Biochemist: The target is a HIT domain-containing protein.

Target sequence: MDCIFCREDGGDILWQDDTLRVVLADEHDYPGFCRVIWSQHVAEFSDLADAERDRMMRAVNAVERAMRRVLNPVKVNLASLGNQVPHVHWHVIPRFSNDAHFPLPIWAPRQRTVSEALLSQRRARATLLRDAVRGEIEQALA

Starting minibinder: NTLEEAKQKKKELIDQGFEVMAPIILLKDENNDQYWYEFVVKKYDDDDGDYSTYIIQFFLDEDDLKQ

Folding the sequences together gives this model.
Amino acid sequence: MDCIFCREDGGDILWQDDTLRVVLADEHDYPGFCRVIWSQHVAEFSDLADAERDRMMRAVNAVERAMRRVLNPVKVNLASLGNQVPHVHWHVIPRFSNDAHFPLPIWAPRQRTVSEALLSQRRARATLLRDAVRGEIEQALA
Amino acid sequence: NTLEEAKQKKKELIDQGFEVMAPIILLKDENNDQYWYEFVVKKYDDDDGDYSTYIIQFFLDEDDLKQ
Repeated sequence: MDCIFCREDGGDILWQDDTLRVVLADEHDYPGFCRVIWSQHVAEFSDLADAERDRMMRAVNAVERAMRRVLNPVKVNLASLGNQVPHVHWHVIPRFSNDAHFPLPIWAPRQRTVSEALLSQRRARATLLRDAVRGEIEQALA
Repeated sequence: NTLEEAKQKKKELIDQGFEVMAPIILLKDENNDQYWYEFVVKKYDDDDGDYSTYIIQFFLDEDDLKQ
């Protein structure tokens, strides 16, 4: 099967074990945008065993906690989707009232331009995500 | 004033070898009326190319908001 998440990491790896990885997505408008990607090629979330789904959601929750602490977003969006890449993964997306799409999903038409100063601030803060994600995930999956 | 304090601290950190990652910007807490100036600096660790990131904040108080 020709699956990009099987061939490639999907972004800069923030944390990884045998079951899943957390990557930093390359999304210009959303510094700190993360994906949690299951290691094995499984197409649907309900195809995972109960313990695997529990583990994945613990990781997703840990990433959200790290993201909230590091970026202080007004909301975090959690989305599975998967139409483009049918390999179980979850998007973890920091949202701000002044982000490019708020209050719409990030896949809707852009609502505004975000200043480069603000994007720079969010990118700079996002450099703290690796350590924050590691700390939260090690606790959540221990 | 609080902005001038942030500018002075940024200058001191640059003089101490920190590099600016993000400029001074005014932020507001989404859940209350708390405002602060924030900038971000980094300092490289020795020879290995790693760096540490520091977030520097100067919170505005009632007197600042009256300005």

Structural biologist: The structures and the effects on binding are all computed predictions, not measurements.

Biochemist: Gain, loss or no change from the binder swaps W36Y, T53V and D64E?

Structural biologist: A predicted gain, so this mutant becomes the current lead. V53 gives up threonine's hydrogen bond to target T127 but still rests against target L128, a leucine that may prefer a fully nonpolar partner. Binder position 36 only grazes target N72 either way, 64 has no lasting contact, and binder E30 loses its contact with target V74. No single swap can take the credit.

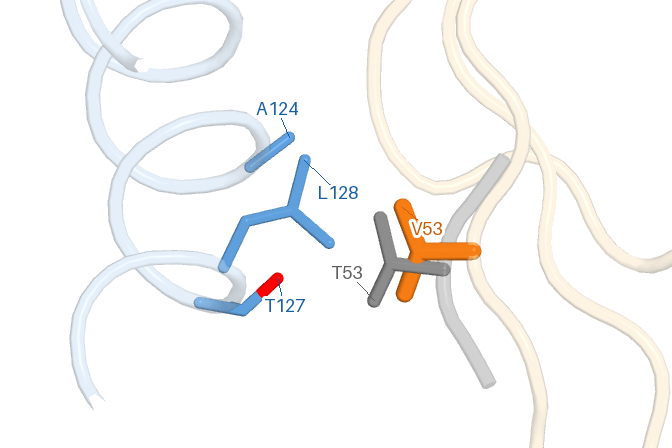
T53V near target A124, T127 and L128, with the old side chain gray, the new one orange and target residues blue. Dashes in these pictures mark polar contacts in a single prediction; only those that persist from model to model count as bonds in the text.

Biochemist: How would E38N change the interaction with the target?

Structural biologist: It would be expected to weaken it greatly, leaving no reliable binding position. E38, on the binder's second strand, hydrogen-bonds to Q121 and forms a salt bridge with R125 on the target helix. Asparagine is shorter and neutral, so it probably lacks both the reach and the charge.

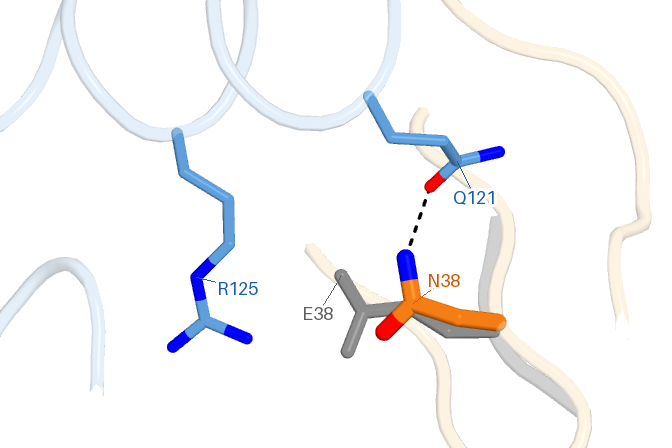
E38N beside target Q121 and R125.

Biochemist: Do I25V, D29P and I55T favour binding or disfavour it?

Structural biologist: They strongly disfavour it in the prediction, and the binder's placement becomes uncertain. In the current lead, I25 lies against target A117, L118 and Q121, D29 hydrogen-bonds to target N72, and I55 meets target R125 and L128. Shrinking the isoleucines removes nonpolar surface, and proline may distort the first strand; any of these could be responsible.

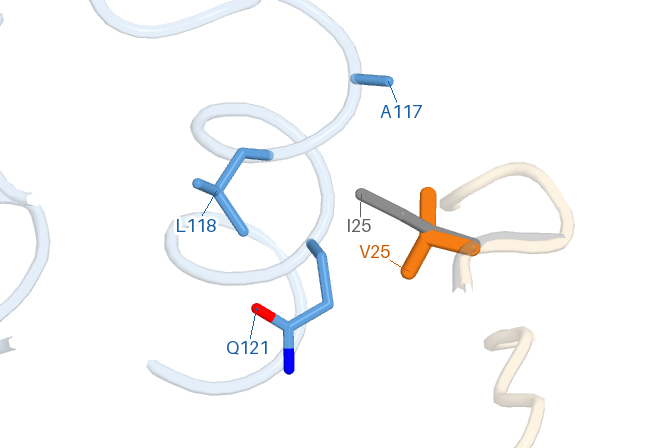
I25V laid onto the earlier design's pose, with target A117, L118 and Q121.

Biochemist: Gain, loss or no change from I25V with V40Y?

Structural biologist: A large predicted loss, with no dependable fit. Binder V40 sits against the target's small A124, where a tyrosine ring may be too bulky. However, I25V was also in the previous mutant and could be the cause.

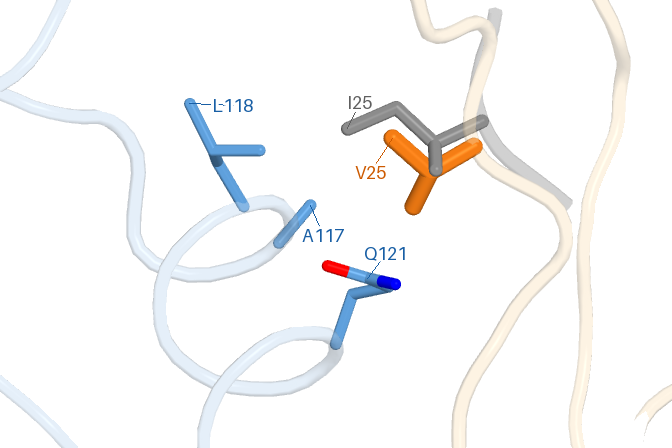
I25V beside target A117, L118 and Q121.

Biochemist: How would V53H change the interaction?

Structural biologist: It would weaken it sharply, as modelled, and the new contacts can't be trusted. Binder V53, on the third strand, touches target L128. Since this swap comes alone, I infer that a larger, polar ring is a poor neighbour for that leucine.

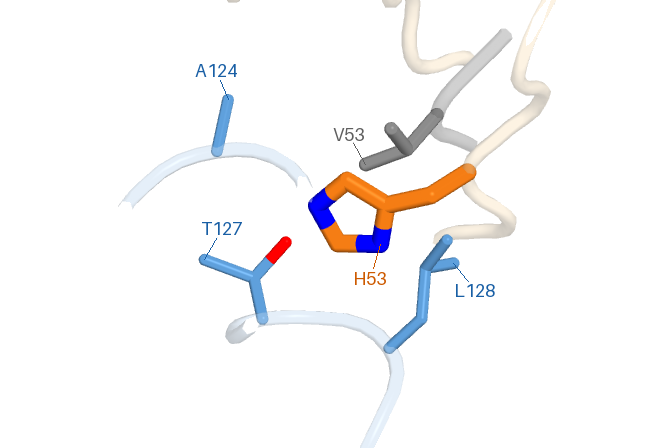
V53H near target A124, T127 and L128.

Biochemist: Do L27I, E30L and E38K favour binding or disfavour it?

Structural biologist: They're predicted to disfavour it heavily, and no convincing complex forms. In the current lead, L27 leans on target Q121 and E30 hydrogen-bonds to target S97. Lysine at binder position 38 would face target R125 with a like charge, a plausible cause, though not an isolated one.

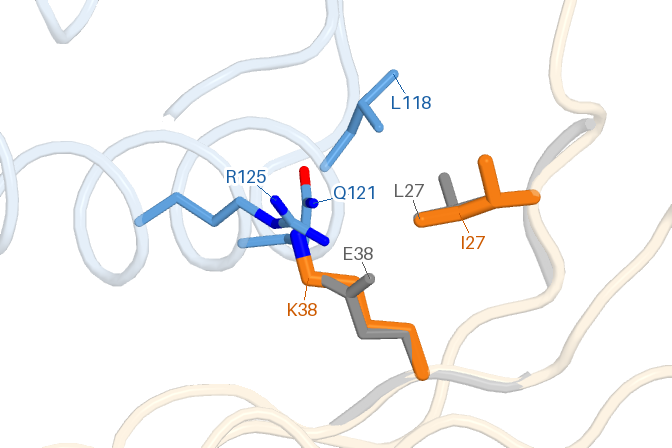
E38K and L27I laid onto the earlier design's pose, with target L118, Q121 and R125.

Biochemist: Gain, loss or no change from N31D and E38L?

Structural biologist: A large computed loss, with the docking left in doubt. Binder N31 only brushes target N72. I suspect E38L more, because leucine can supply neither the hydrogen bond to target Q121 nor the salt bridge to R125, but the added charge at 31 may also matter.

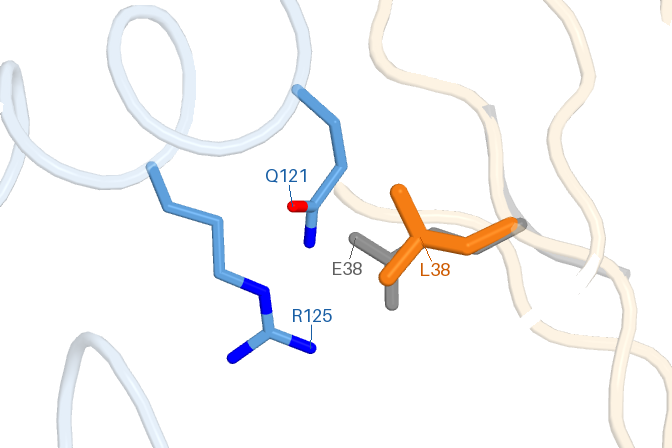
E38L laid onto the earlier design's pose, with target Q121 and R125.

Biochemist: How would E30L alone change the interaction?

Structural biologist: It would be expected to weaken it severely; the binder can no longer be placed reliably. E30 reaches from a binder loop to hydrogen-bond with S97 in a target loop. Leucine's side chain can't do that, which suggests this polar contact away from the helix is important.

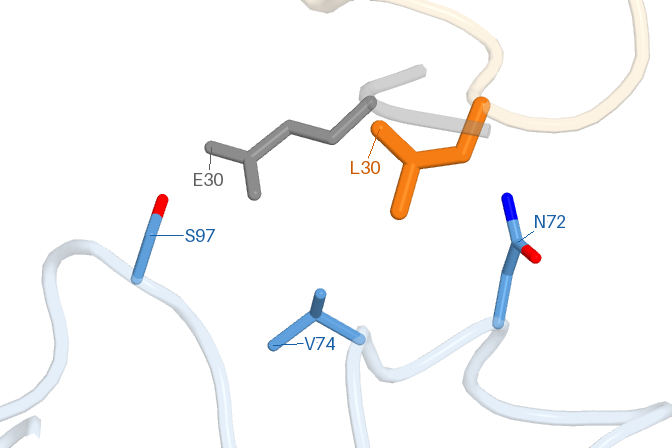
E30L near target N72, V74 and S97.

Biochemist: Do A22E, V40A and V53L favour binding or disfavour it?

Structural biologist: They disfavour it markedly in the prediction, which settles on no clear arrangement. The original residues touch target Q121, A124 and L128, respectively. Glutamate adds bulk and charge, alanine could leave a gap, and leucine reaches farther than valine, but their effects can't be separated.

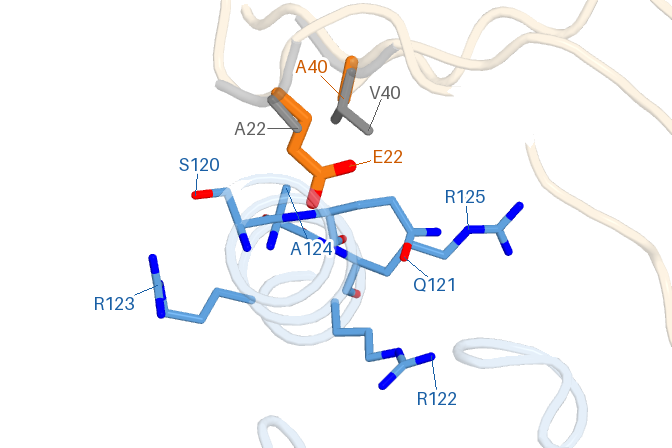
A22E and V40A laid onto the earlier design's pose, with target S120 through R125.

Biochemist: Gain, loss or no change from A22L, Y36E and E38L?

Structural biologist: A steep predicted loss, without a credible binding position. Binder A22 nestles against target Q121, where leucine might crowd, while binder Y36 hardly reaches target N72. Removing E38's polar bonds to the target helix is again a likely contributor.

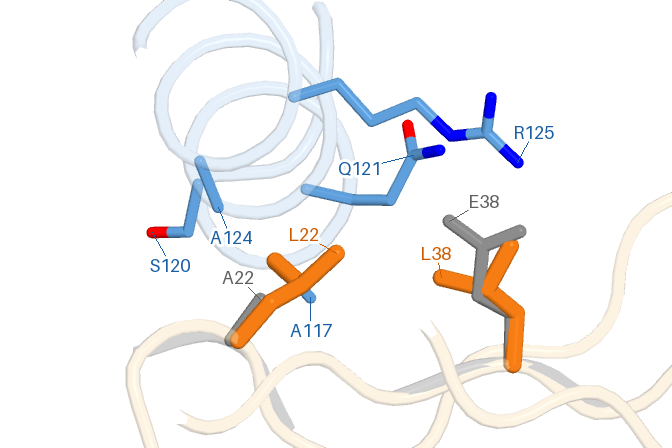
A22L and E38L laid onto the earlier design's pose, with target A117, Q121, A124 and R125.

Biochemist: How would A22V and D29F change the interaction?

Structural biologist: They would weaken it greatly, as modelled, leaving the fit unresolved. Valine adds branching beside target Q121, and phenylalanine can't make aspartate's side-chain hydrogen bonds with a partner like target N72. Either could explain it.

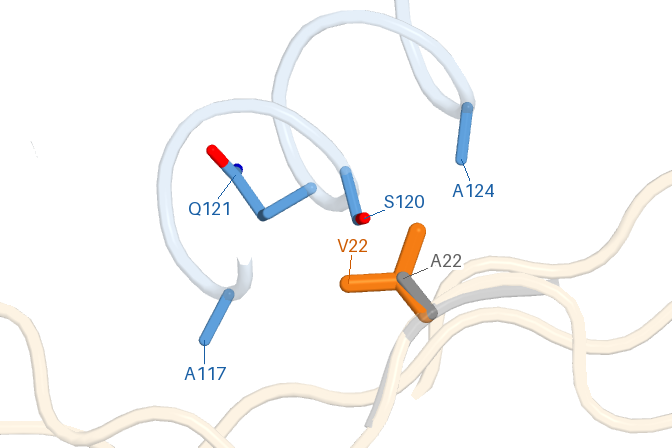
A22V laid onto the earlier design's pose, with target A117, S120, Q121 and A124.

Biochemist: Do L27E, E38K and V53Y favour binding or disfavour it?

Structural biologist: They're expected to disfavour it strongly, and no trustworthy interface emerges. This mutant puts a charge where leucine met target Q121, reverses the charge facing target R125, and brings a large ring up to target L128. The blame may be shared.

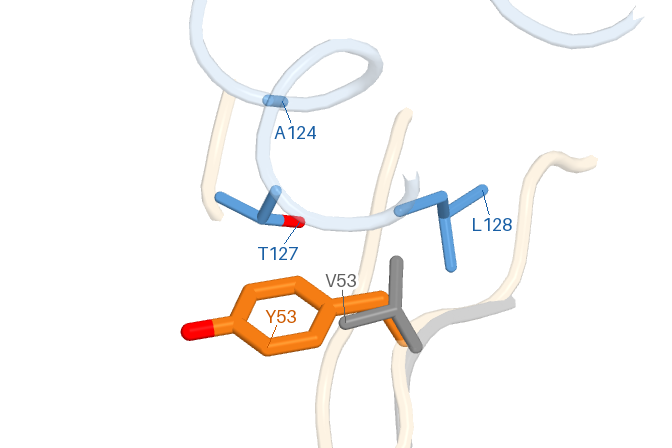
V53Y laid onto the earlier design's pose, with target A124, T127 and L128.

Biochemist: Gain, loss or no change from V40I?

Structural biologist: A predicted gain, and V40I joins the current lead. Isoleucine keeps valine's contact with target A124 and also reaches Q121. Its extra carbon probably fills spare room against the helix while preserving the branched shape that suits a strand. Elsewhere, binder E30 regains target V74, and binder I55 loses touch with target L128.

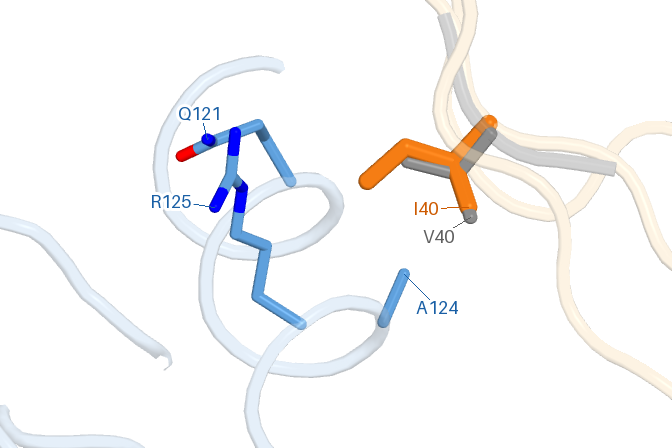
V40I beside target Q121, A124 and R125.

Biochemist: How would P23A, E38M and I55L change the interaction?

Structural biologist: They would be expected to weaken it drastically, with the binder's position uncertain. In the current lead, P23 touches target A117 and I55 lies along target R125. Methionine has roughly glutamate's length but no charge to pair with that arginine, which fits the other losses at 38, although the accompanying swaps may contribute.

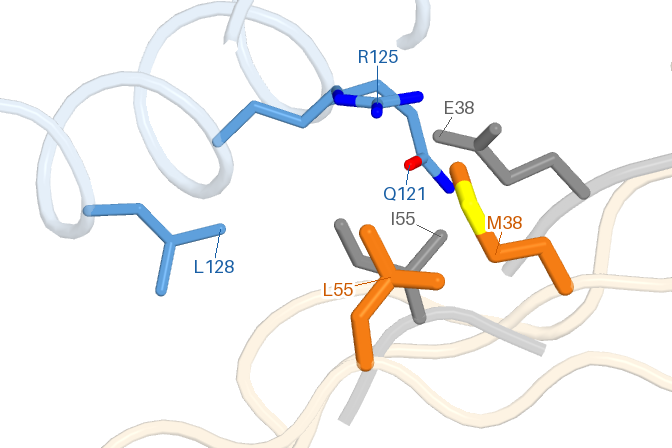
E38M and I55L near target Q121, R125 and L128.

Biochemist: Do L27Q, D29E and I40F favour binding or disfavour it?

Structural biologist: They heavily disfavour predicted binding, giving no firm placement. Glutamine makes the contact with target Q121 more polar, and glutamate lengthens the side chain facing target N72. Phenylalanine may overfill the space by target Q121 and A124, as tyrosine might have, but neither ring appears as a lone swap.

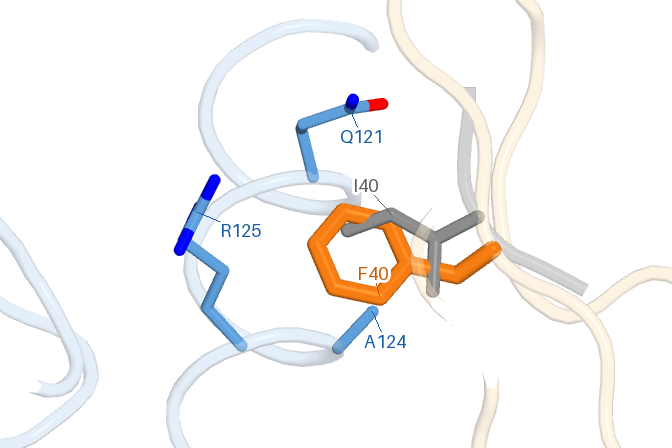
I40F beside target Q121, A124 and R125.

Biochemist: Gain, loss or no change from I25Q, N31D and V53T?

Structural biologist: A large modelled loss, with no dependable complex. Glutamine replaces a nonpolar contact with target A117, L118 and Q121, and aspartate alters binder N31, which now hydrogen-bonds to target N72. Threonine at 53 sat against target L128 in the starting design, so the other swaps seem likelier causes.

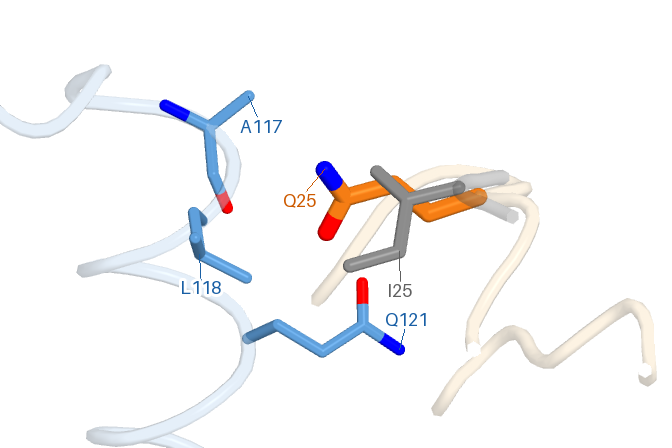
I25Q beside target A117, L118 and Q121.

Biochemist: How would G17D, P23G and F39V change the interaction?

Structural biologist: They're predicted to strengthen it, and all three pass into the current lead. Binder positions 17 and 39 have no lasting target contact before or after, and G23 gives up proline's contact with target A117. Binder I25 also loses target Q121. However, binder E30 now nestles against target S97 and hydrogen-bonds to its backbone, while binder N31 gains a hydrogen bond to the backbone of target P73. The binder may settle differently against the target loops, though which swap allows that is unclear.

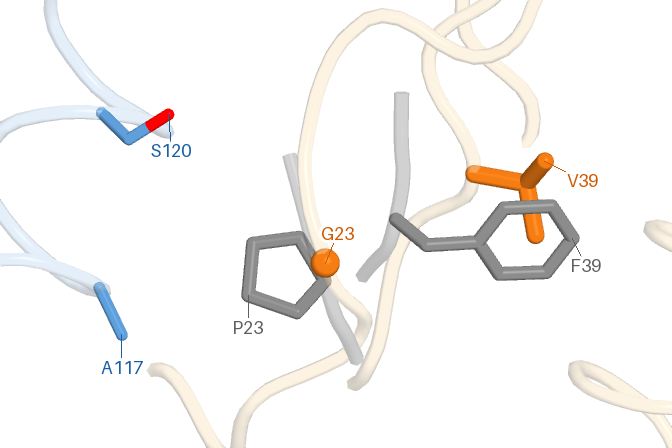
P23G and F39V with target A117 and S120.

Biochemist: Do S52T and V53P favour binding or disfavour it?

Structural biologist: They disfavour it in the prediction, so the current lead stays. P53 still touches target L128, and binder position 52 stays out of steady contact, so the contacts don't explain the loss. Proline lacks a backbone hydrogen-bond donor and may unsettle the third strand.

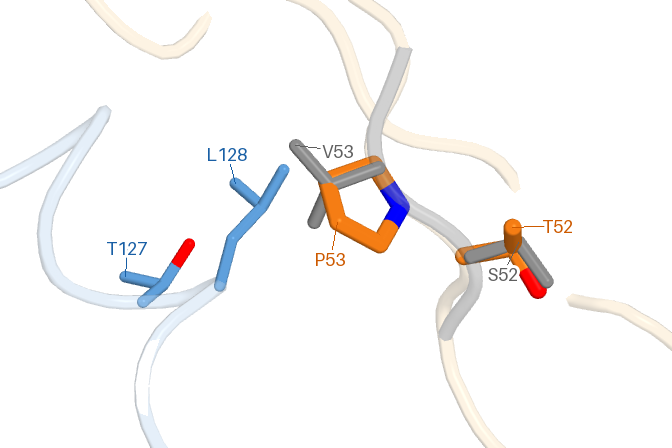
V53P and S52T with target T127 and L128.

Biochemist: Gain, loss or no change from D50E and L65A?

Structural biologist: A computed gain, and both swaps are kept. Neither position 50, on the binder's third strand, nor 65, on its second helix, holds a target contact before or after, so the contacts offer no explanation.

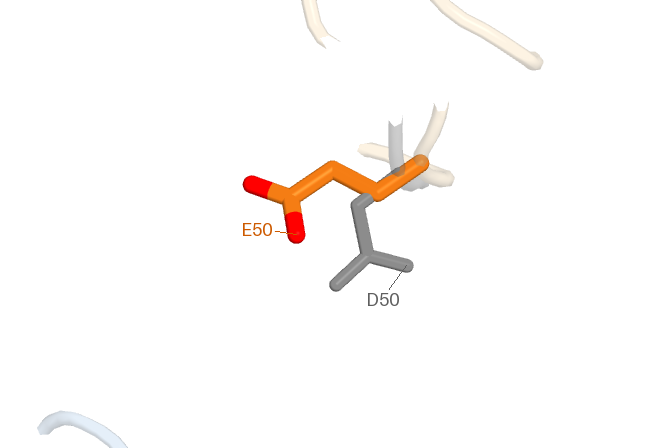
D50E, with no target residue close enough to be drawn.

Biochemist: Which design comes out best overall?

Structural biologist: That last mutant, which has a confidently modelled interface and is predicted to bind far better than the start. It carries G17D, P23G, W36Y, F39V, V40I, D50E, T53V, D64E and L65A.

Final sequence: NTLEEAKQKKKELIDQDFEVMAGIILLKDENNDQYYYEVIVKKYDDDDGEYSVYIIQFFLDEDEAKQ

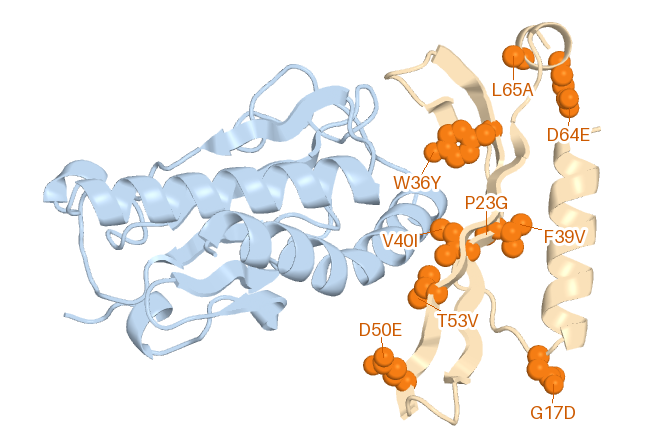
The whole final complex, with the target pale blue, the binder pale orange and side chains that differ from the start as orange spheres.

Biochemist: So what does this target want from a binder?

Structural biologist: The predictions favour nonpolar side chains fitted closely along the target helix. Binder M21 covers target A124 and T127, A22 and L27 meet target Q121, and I25 covers target A117 and L118. Binder I40 ends up against target A124, V53 against target L128, and I55 against target R125 and, once more, L128. Lone swaps support isoleucine over valine at 40 and valine over histidine at 53.

They also favour glutamate at binder position 38, bonding to target Q121 and R125, and at 30, bonding to target S97. Binder D29 and N31 add hydrogen bonds to target N72, with N31 also reaching the backbone of target P73.

The clearest things to avoid are replacing either glutamate and putting histidine at 53. Combined swaps argue, less firmly, against aromatic rings at 40, bulky residues or proline at 53, anything larger than alanine at 22, and smaller or polar residues at 25.